# A nanobody against an Actinomycetes NUDIX hydrolase

The starting design is a 124-residue nanobody (VHH) set against a NUDIX hydrolase from Actinomycetes. Numbering is sequential along each chain shown.

Target: MMLHRKTDELTQWEIPGGKLEPGEEPEQTAVRELREEVGVEVDIERRLGEREFFQGDCRMVYTWFLAAITSGRPEPLEPIHDRLSYHHVAEWADMVDQLSPNSRNFISEVSRGGISL

Starting design: QVQLVESGGGLVQAGDSLTLSCAASGRTDELHRVGWFRQHPGKEREFVASIFWRSGSTYYADSVKGRFTISRDDVKNMVYLQMNSLKPEDTAVYYCAAQRIFRLEPKPEYFNYWGQGTQVTVSS

Here is the predicted structure of the unmutated complex.
Amino acid sequence: MMLHRKTDELTQWEIPGGKLEPGEEPEQTAVRELREEVGVEVDIERRLGEREFFQGDCRMVYTWFLAAITSGRPEPLEPIHDRLSYHHVAEWADMVDQLSPNSRNFISEVSRGGISL
Amino acid sequence: QVQLVESGGGLVQAGDSLTLSCAASGRTDELHRVGWFRQHPGKEREFVASIFWRSGSTYYADSVKGRFTISRDDVKNMVYLQMNSLKPEDTAVYYCAAQRIFRLEPKPEYFNYWGQGTQVTVSS
Repeated sequence: MMLHRKTDELTQWEIPGGKLEPGEEPEQTAVRELREEVGVEVDIERRLGEREFFQGDCRMVYTWFLAAITSGRPEPLEPIHDRLSYHHVAEWADMVDQLSPNSRNFISEVSRGGISL
Repeated sequence: QVQLVESGGGLVQAGDSLTLSCAASGRTDELHRVGWFRQHPGKEREFVASIFWRSGSTYYADSVKGRFTISRDDVKNMVYLQMNSLKPEDTAVYYCAAQRIFRLEPKPEYFNYWGQGTQVTVSS
């Protein structure tokens, strides 16, 4: 599932998520962000992988999780997102130019068998 | 397919220190966190402390903050609970528990694997 970001400066599809708050573990952030952005409760089933990149001297690490919705009906709850959608990995891979950099990396890893869903 | 075995319980006096150990074996690579719970006589299991498996970050129940320390040895797959300044109200059966499917609240029903428990008795 991905969220469609539409702002004056940026339009893209992106995996739900966000930055850690102080004192959070990545699993805790994932649960909180899905609640805030999508309105669902989840089980975090597996850590799927992580990828680092550099922005200047700052090292950024993204962590991906496999999650199952346990309650709630998904909807875009934040103003920056106008819709959400489900597609198979092959369908997202055909839309690569519309994906955020992090989402492209994830779809690439799944497509090449580097991450198993 | 994770097995947990606690050790180190016993009878001590108020003010004493005690260290509990939990040996984890099996498929530990998929765990999200490991923790300690305790059960007072006639009560439900309550959360004591936890450690996140990858990061080593620790969390404590308010009743034990500053007195108890959870830690782990990654090489030996051991988790420790150092208990200082023990009080009679710390008397309980202590359980090691491991979580493979993460849920936010540290409730006993959200932990997938359990040890058999070890008795800690603190006399006045």

The nanobody sits on a largely acidic surface where a helix meets a strand. In CDR3, F102 rests on target E27, Q28, V31 and I44 and makes a backbone-to-backbone hydrogen bond with I44, while its neighbours I101 and R103 meet target D43. H32 in CDR1 contacts target E27, and CDR2 gathers around target E25 in a nearby loop.

All structures and outcomes here are computed rather than measured, with each effect judged by comparing predicted interfaces. Each trial edits the running best and is compared with it.

## CDR3 and CDR1 between helix and strand

Trial 1 makes F102Y, adding a hydroxyl to the ring that spans the target's helix and I44. Once it is introduced, the nanobody is predicted to become a much weaker binder. No reliable bound arrangement emerges, possibly because the site has no room or partner for the hydroxyl.

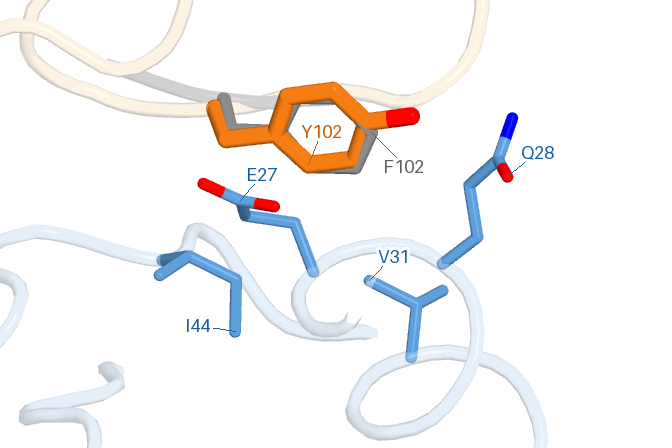
F102Y beside target E27, Q28, V31 and I44, with the old side chain gray, the new one orange and target residues blue. Throughout, dashed lines are the polar contacts of just the one model drawn; the text follows the consensus of the predictions, so the two can differ.

Trial 2, I101F, replaces the branched side chain lying across target D43 and E45 with an aromatic ring. The edit is computed to be strongly unfavorable for binding. The nanobody cannot be placed with confidence, and the ring may be too bulky for this spot on the strand.

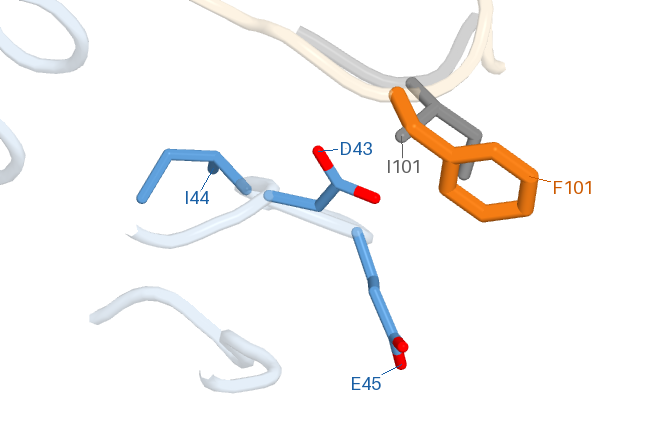
I101F with target D43, I44 and E45.

Trial 3 is H32K/R100V. H32 hydrogen-bonds to target E27 and the I44 backbone, while R100 only grazes target I44 and E45. There is reason to expect that the pair makes binding far weaker. No dependable complex is left to inspect, so neither edit can be singled out.

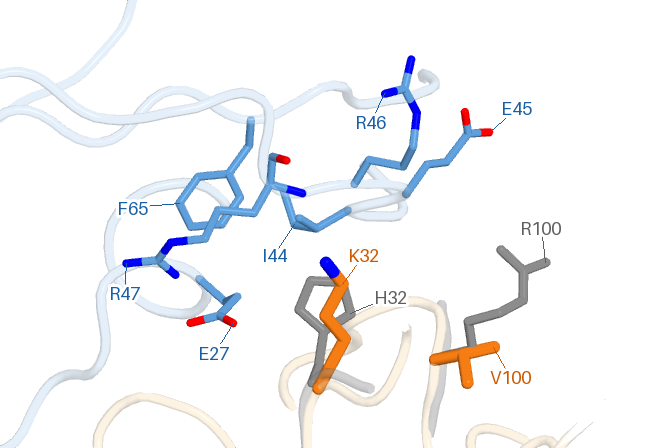
H32K/R100V laid onto the earlier design's pose, with target E27, I44, E45, R46, R47 and F65.

Trial 4, P106L, changes a CDR3 proline that has no steady contact with the target. When it is introduced, the modelled complex is tighter, and this becomes the running best. The leucine has no lasting contact either, so contacts do not explain the gain. Releasing the proline's backbone constraint may help the loop settle.

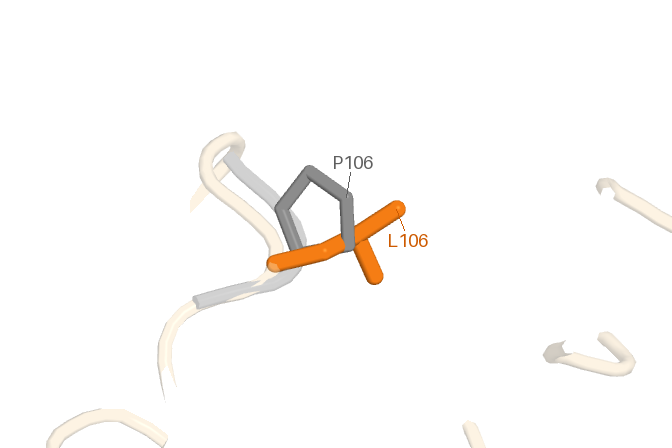
P106L, with no target residue close enough to be drawn.

Trial 5, I101T, puts a smaller, polar residue where isoleucine lies on target D43 and E45. With it, the nanobody becomes a weaker binder in the prediction, so I101 stays. Threonine touches the same residues and keeps the branched shape, but probably offers too little nonpolar surface to their carbon stems.

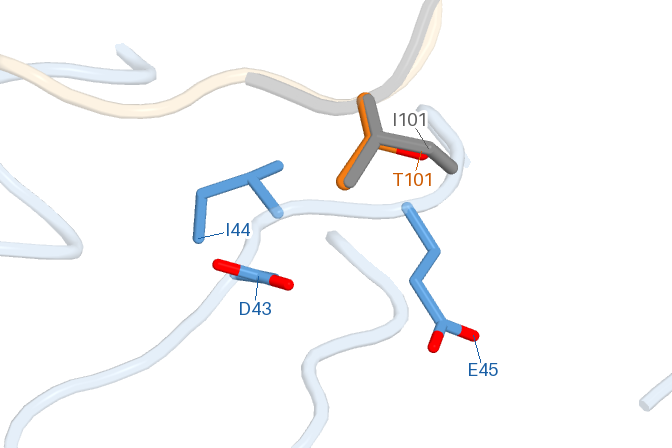
I101T with target D43, I44 and E45.

## CDR1 and CDR2 around target E27

Trial 6 is H32F/F52Y. In the running best, H32 touches and hydrogen-bonds to target E27, and F52 leans on target E25 and Q28. The pair is predicted to be favorable, and it is carried forward with P106L.

F32 gives up the hydrogen bond but spreads over target E27, I44, E45, R46, R47 and F65. Y52 keeps target E25, while both it and binder F102 lose target Q28. The wider packing of F32 is a plausible cause, though the edits are not tested separately.

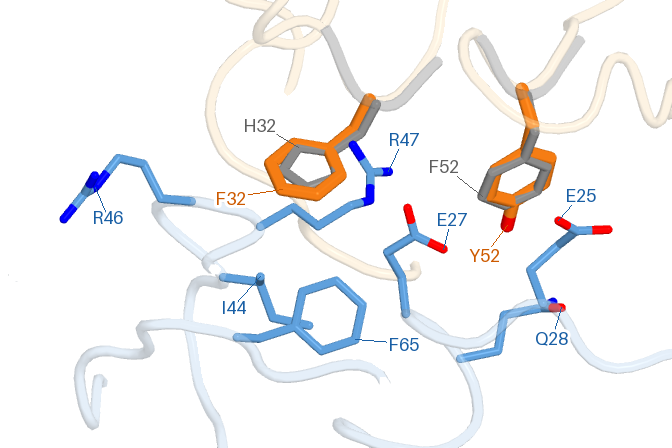
H32F/F52Y with target E25, E27, Q28, I44, R46, R47 and F65.

## CDR3 at target D43 and V31

Trial 7, R103L, swaps the arginine that rests on target D43 and forms a salt bridge with it for leucine. Binding can be expected to be much weaker. No convincing placement remains, which suggests that a nonpolar side chain cannot stand in for the charge pair.

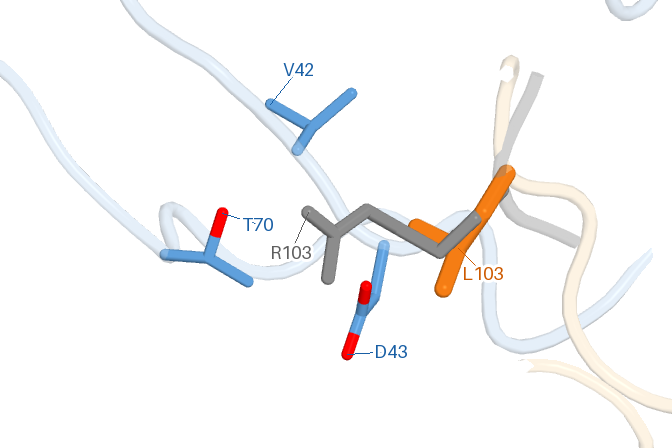
R103L laid onto the earlier design's pose, with target V42, D43 and T70.

Trial 8, F102L, replaces the ring now touching target E27, V31 and I44. With leucine there, the predicted complex is weaker, and F102 stays. L102 keeps the backbone hydrogen bond but no longer reaches target V31, which binder L104 picks up instead. Binder R103 also stops packing against target D43. Leucine seems to fill this site less completely than the flat ring.

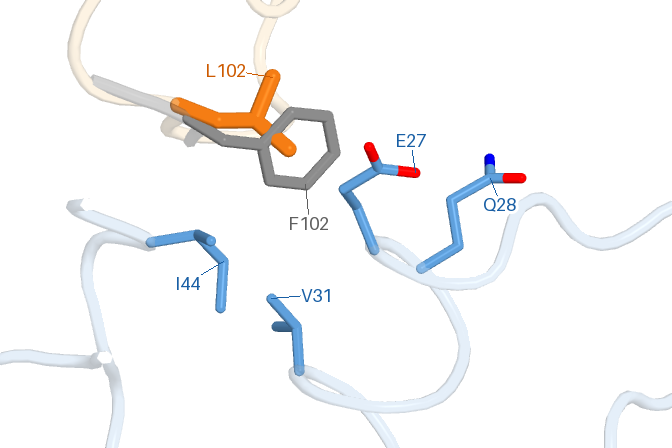
F102L with target E27, Q28, V31 and I44.

Trial 9, L104P, puts proline in place of a leucine that leans on target Q28. Once it is introduced, the nanobody is predicted to become a tighter binder, and the edit joins the running best.

P104 sits on target V31. Binder F102 regains target Q28, binder Y52 reaches target E27, and binder R103 hydrogen-bonds to target T70. In exchange, F32 loses its packing against target E45, and R103 its packing against target D43, though the salt bridge survives. Proline may hold the loop in a shape that suits the helix.

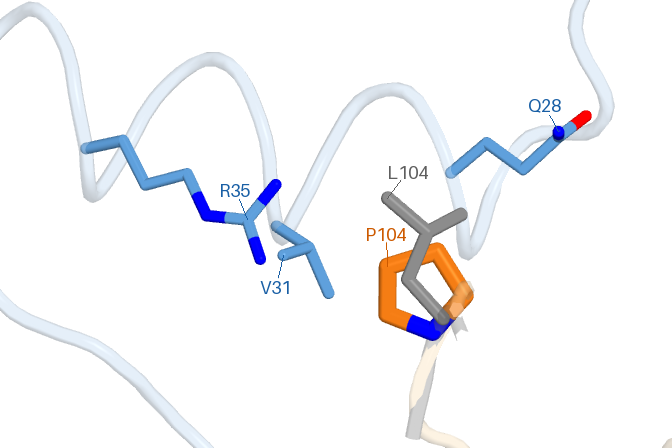
L104P with target Q28, V31 and R35.

Trial 10 repeats F102L with P104 present, where the ring touches target E27, Q28, V31 and I44. The computed effect is strongly unfavorable, and no trustworthy complex forms. The penalty exceeds that in trial 8, perhaps because a stiffer loop without L104 cannot compensate for the missing ring.

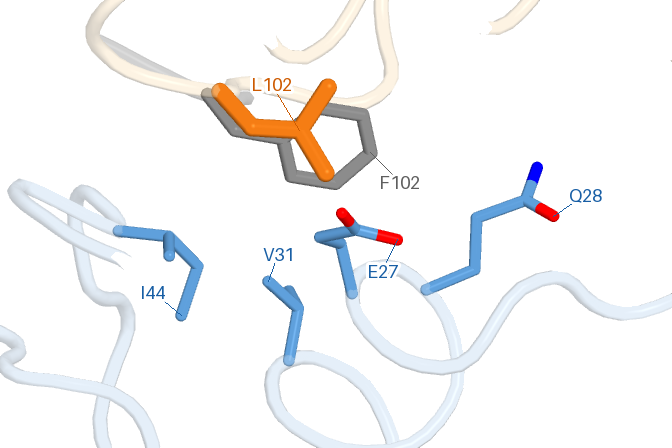
F102L in trial 10, with target E27, Q28, V31 and I44.

## CDR2 from target R47 to E25

Trial 11, R54V, removes an arginine that lies against target R47, close to its like charge. There is reason to expect binding that is neither stronger nor weaker, and the running best keeps R54.

V54 still touches target R47. Binder L31 gains a backbone hydrogen bond to that arginine and binder F32 regains target E45, while binder R103 stops packing against target T70. These shifts may cancel, or the charge repulsion may cost little to begin with.

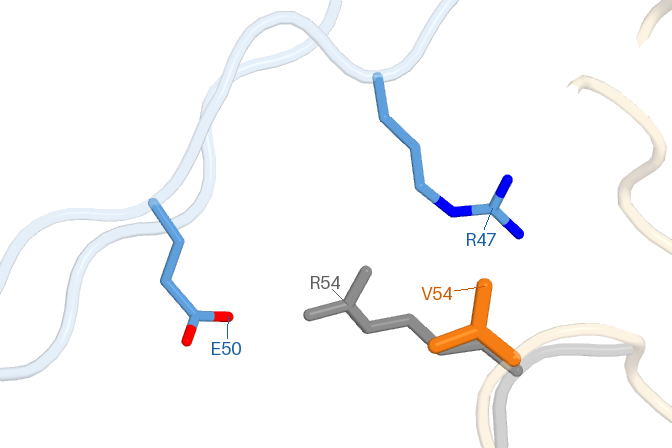
R54V with target R47 and E50.

Trial 12, Y52R, places a positive charge where the tyrosine ring lies on target E25 and E27. When it is introduced, the modelled complex is far weaker and has no well-defined arrangement. Even beside glutamates, a flexible cation apparently cannot replace the ring's packing.

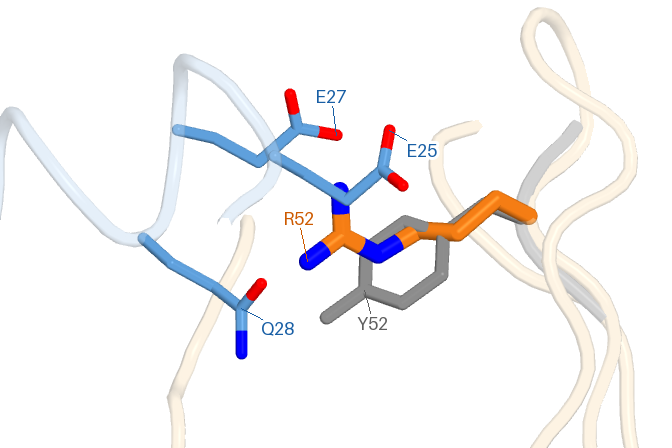
Y52R laid onto the earlier design's pose, with target E25, E27 and Q28.

## Along the target strand, D43 to R47

Trial 13 is I101K/R103Y. I101 covers target D43 and E45, and R103 makes the salt bridge to target D43 and the hydrogen bond to target T70. With both edits, the nanobody is expected to become a much weaker binder, and its position is uncertain. Moving the positive charge to 101 does not appear to replace the arginine, although either edit could account for the loss.

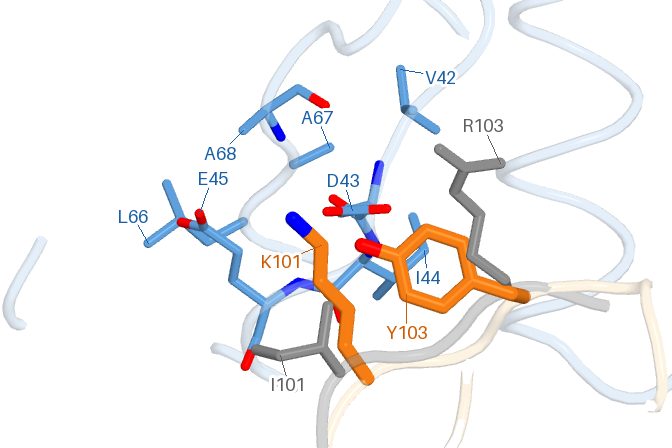
I101K/R103Y laid onto the earlier design's pose, with target V42, D43, I44, E45, L66, A67 and A68.

Trial 14 is F32P/R54Q. F32 covers target E27, I44, R46, R47 and F65, and R54 rests on target R47. The pair is predicted to be highly unfavorable.

P32 only brushes target E27, and Q54 scarcely reaches target R47. Binder Y52 and R103 lose their packing against target E27 and T70, respectively. Since position 54 tolerates valine, losing the ring at 32 is the likelier cause, but this trial does not isolate it.

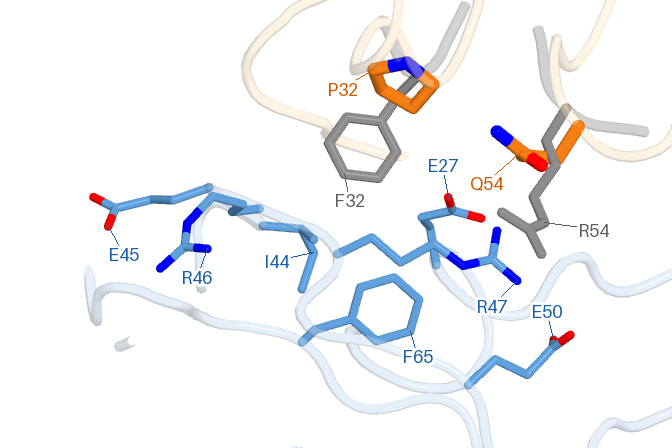
F32P/R54Q with target E27, I44, E45, R46, R47, E50 and F65.

## The CDR2 serines at target E25

Trial 15, S55N, lengthens a side chain that hydrogen-bonds to target E25. There is reason to expect weaker binding, so S55 stays. Asparagine keeps the hydrogen bond, but binder Y52 loses target E27. The larger residue may nudge CDR2 out of its close fit.

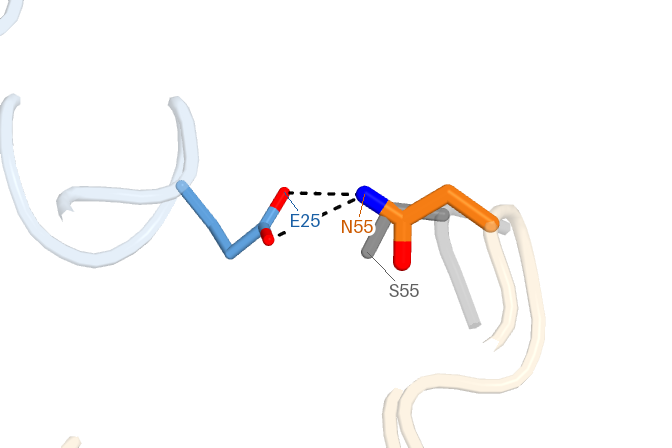
S55N with target E25.

Trial 16, S57F, replaces the other serine hydrogen-bonded to target E25 with phenylalanine. With this edit, the computed complex is much weaker and lacks a clear binding geometry. The ring cannot donate that hydrogen bond and probably crowds the target's loop.

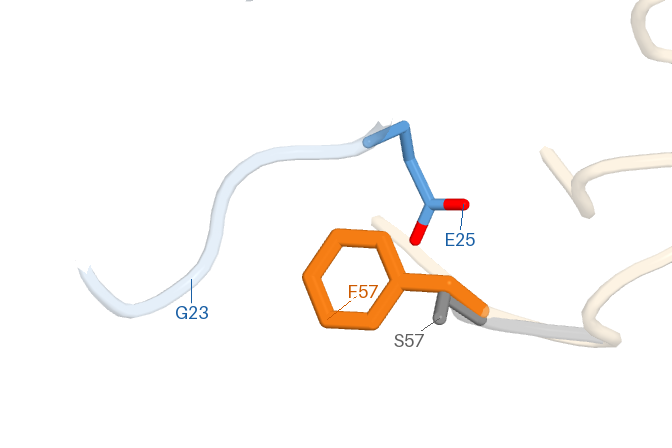
S57F laid onto the earlier design's pose, with target G23 and E25.

## CDR3 over target D43 and E45

Trial 17, I101L, exchanges the isoleucine on target D43 and E45 for its isomer. Once it is introduced, the nanobody is predicted to become a far weaker binder, with no secure placement. Size and hydrophobicity hardly change, so shape is the likely issue. Of the replacements tried here, only threonine keeps a defined complex, and like isoleucine it branches at the β-carbon.

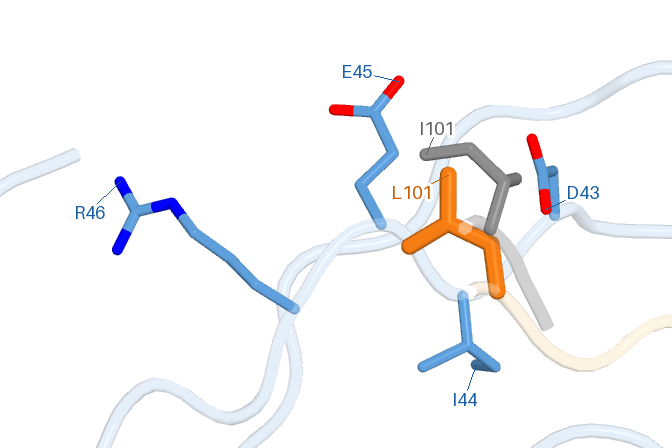
I101L with target D43, I44, E45 and R46.

## The whole interface

The best design overall is the one from trial 9, carrying H32F/F52Y/L104P/P106L. Its predicted binding is far better than that of the starting design, and its interface is modelled with moderate confidence.

Final design: QVQLVESGGGLVQAGDSLTLSCAASGRTDELFRVGWFRQHPGKEREFVASIYWRSGSTYYADSVKGRFTISRDDVKNMVYLQMNSLKPEDTAVYYCAAQRIFRPELKPEYFNYWGQGTQVTVSS

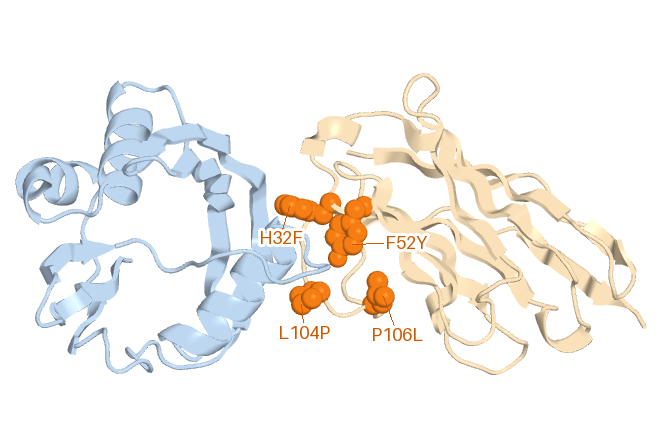
The final complex, with the target pale blue, the binder pale orange and side chains that differ from the start as orange spheres.

The predictions favor a closely fitted CDR3: β-branched, nonpolar I101 over target D43 and E45, phenylalanine at 102 between the helix and target I44, and arginine at 103 paired with target D43. They also favor proline at 104, against target V31, and leucine over proline at 106. In the final model, binder R100 adds a hydrogen bond to the target E45 backbone and binder E105 a salt bridge to target R35, though neither is tested alone.

Outside CDR3, the predictions favor the aromatic pair F32 and Y52, with small hydrogen-bonding side chains at 55 and 57 facing target E25. Position 54 accepts arginine or valine. They disfavor reshaping 101 or 102, removing the charge at 103, enlarging the serines and giving up the rings at 32 and 52. Although the surface is acidic, every variant that puts a new positive charge at 32, 52 or 101, alone or with another edit, is predicted to bind much more weakly.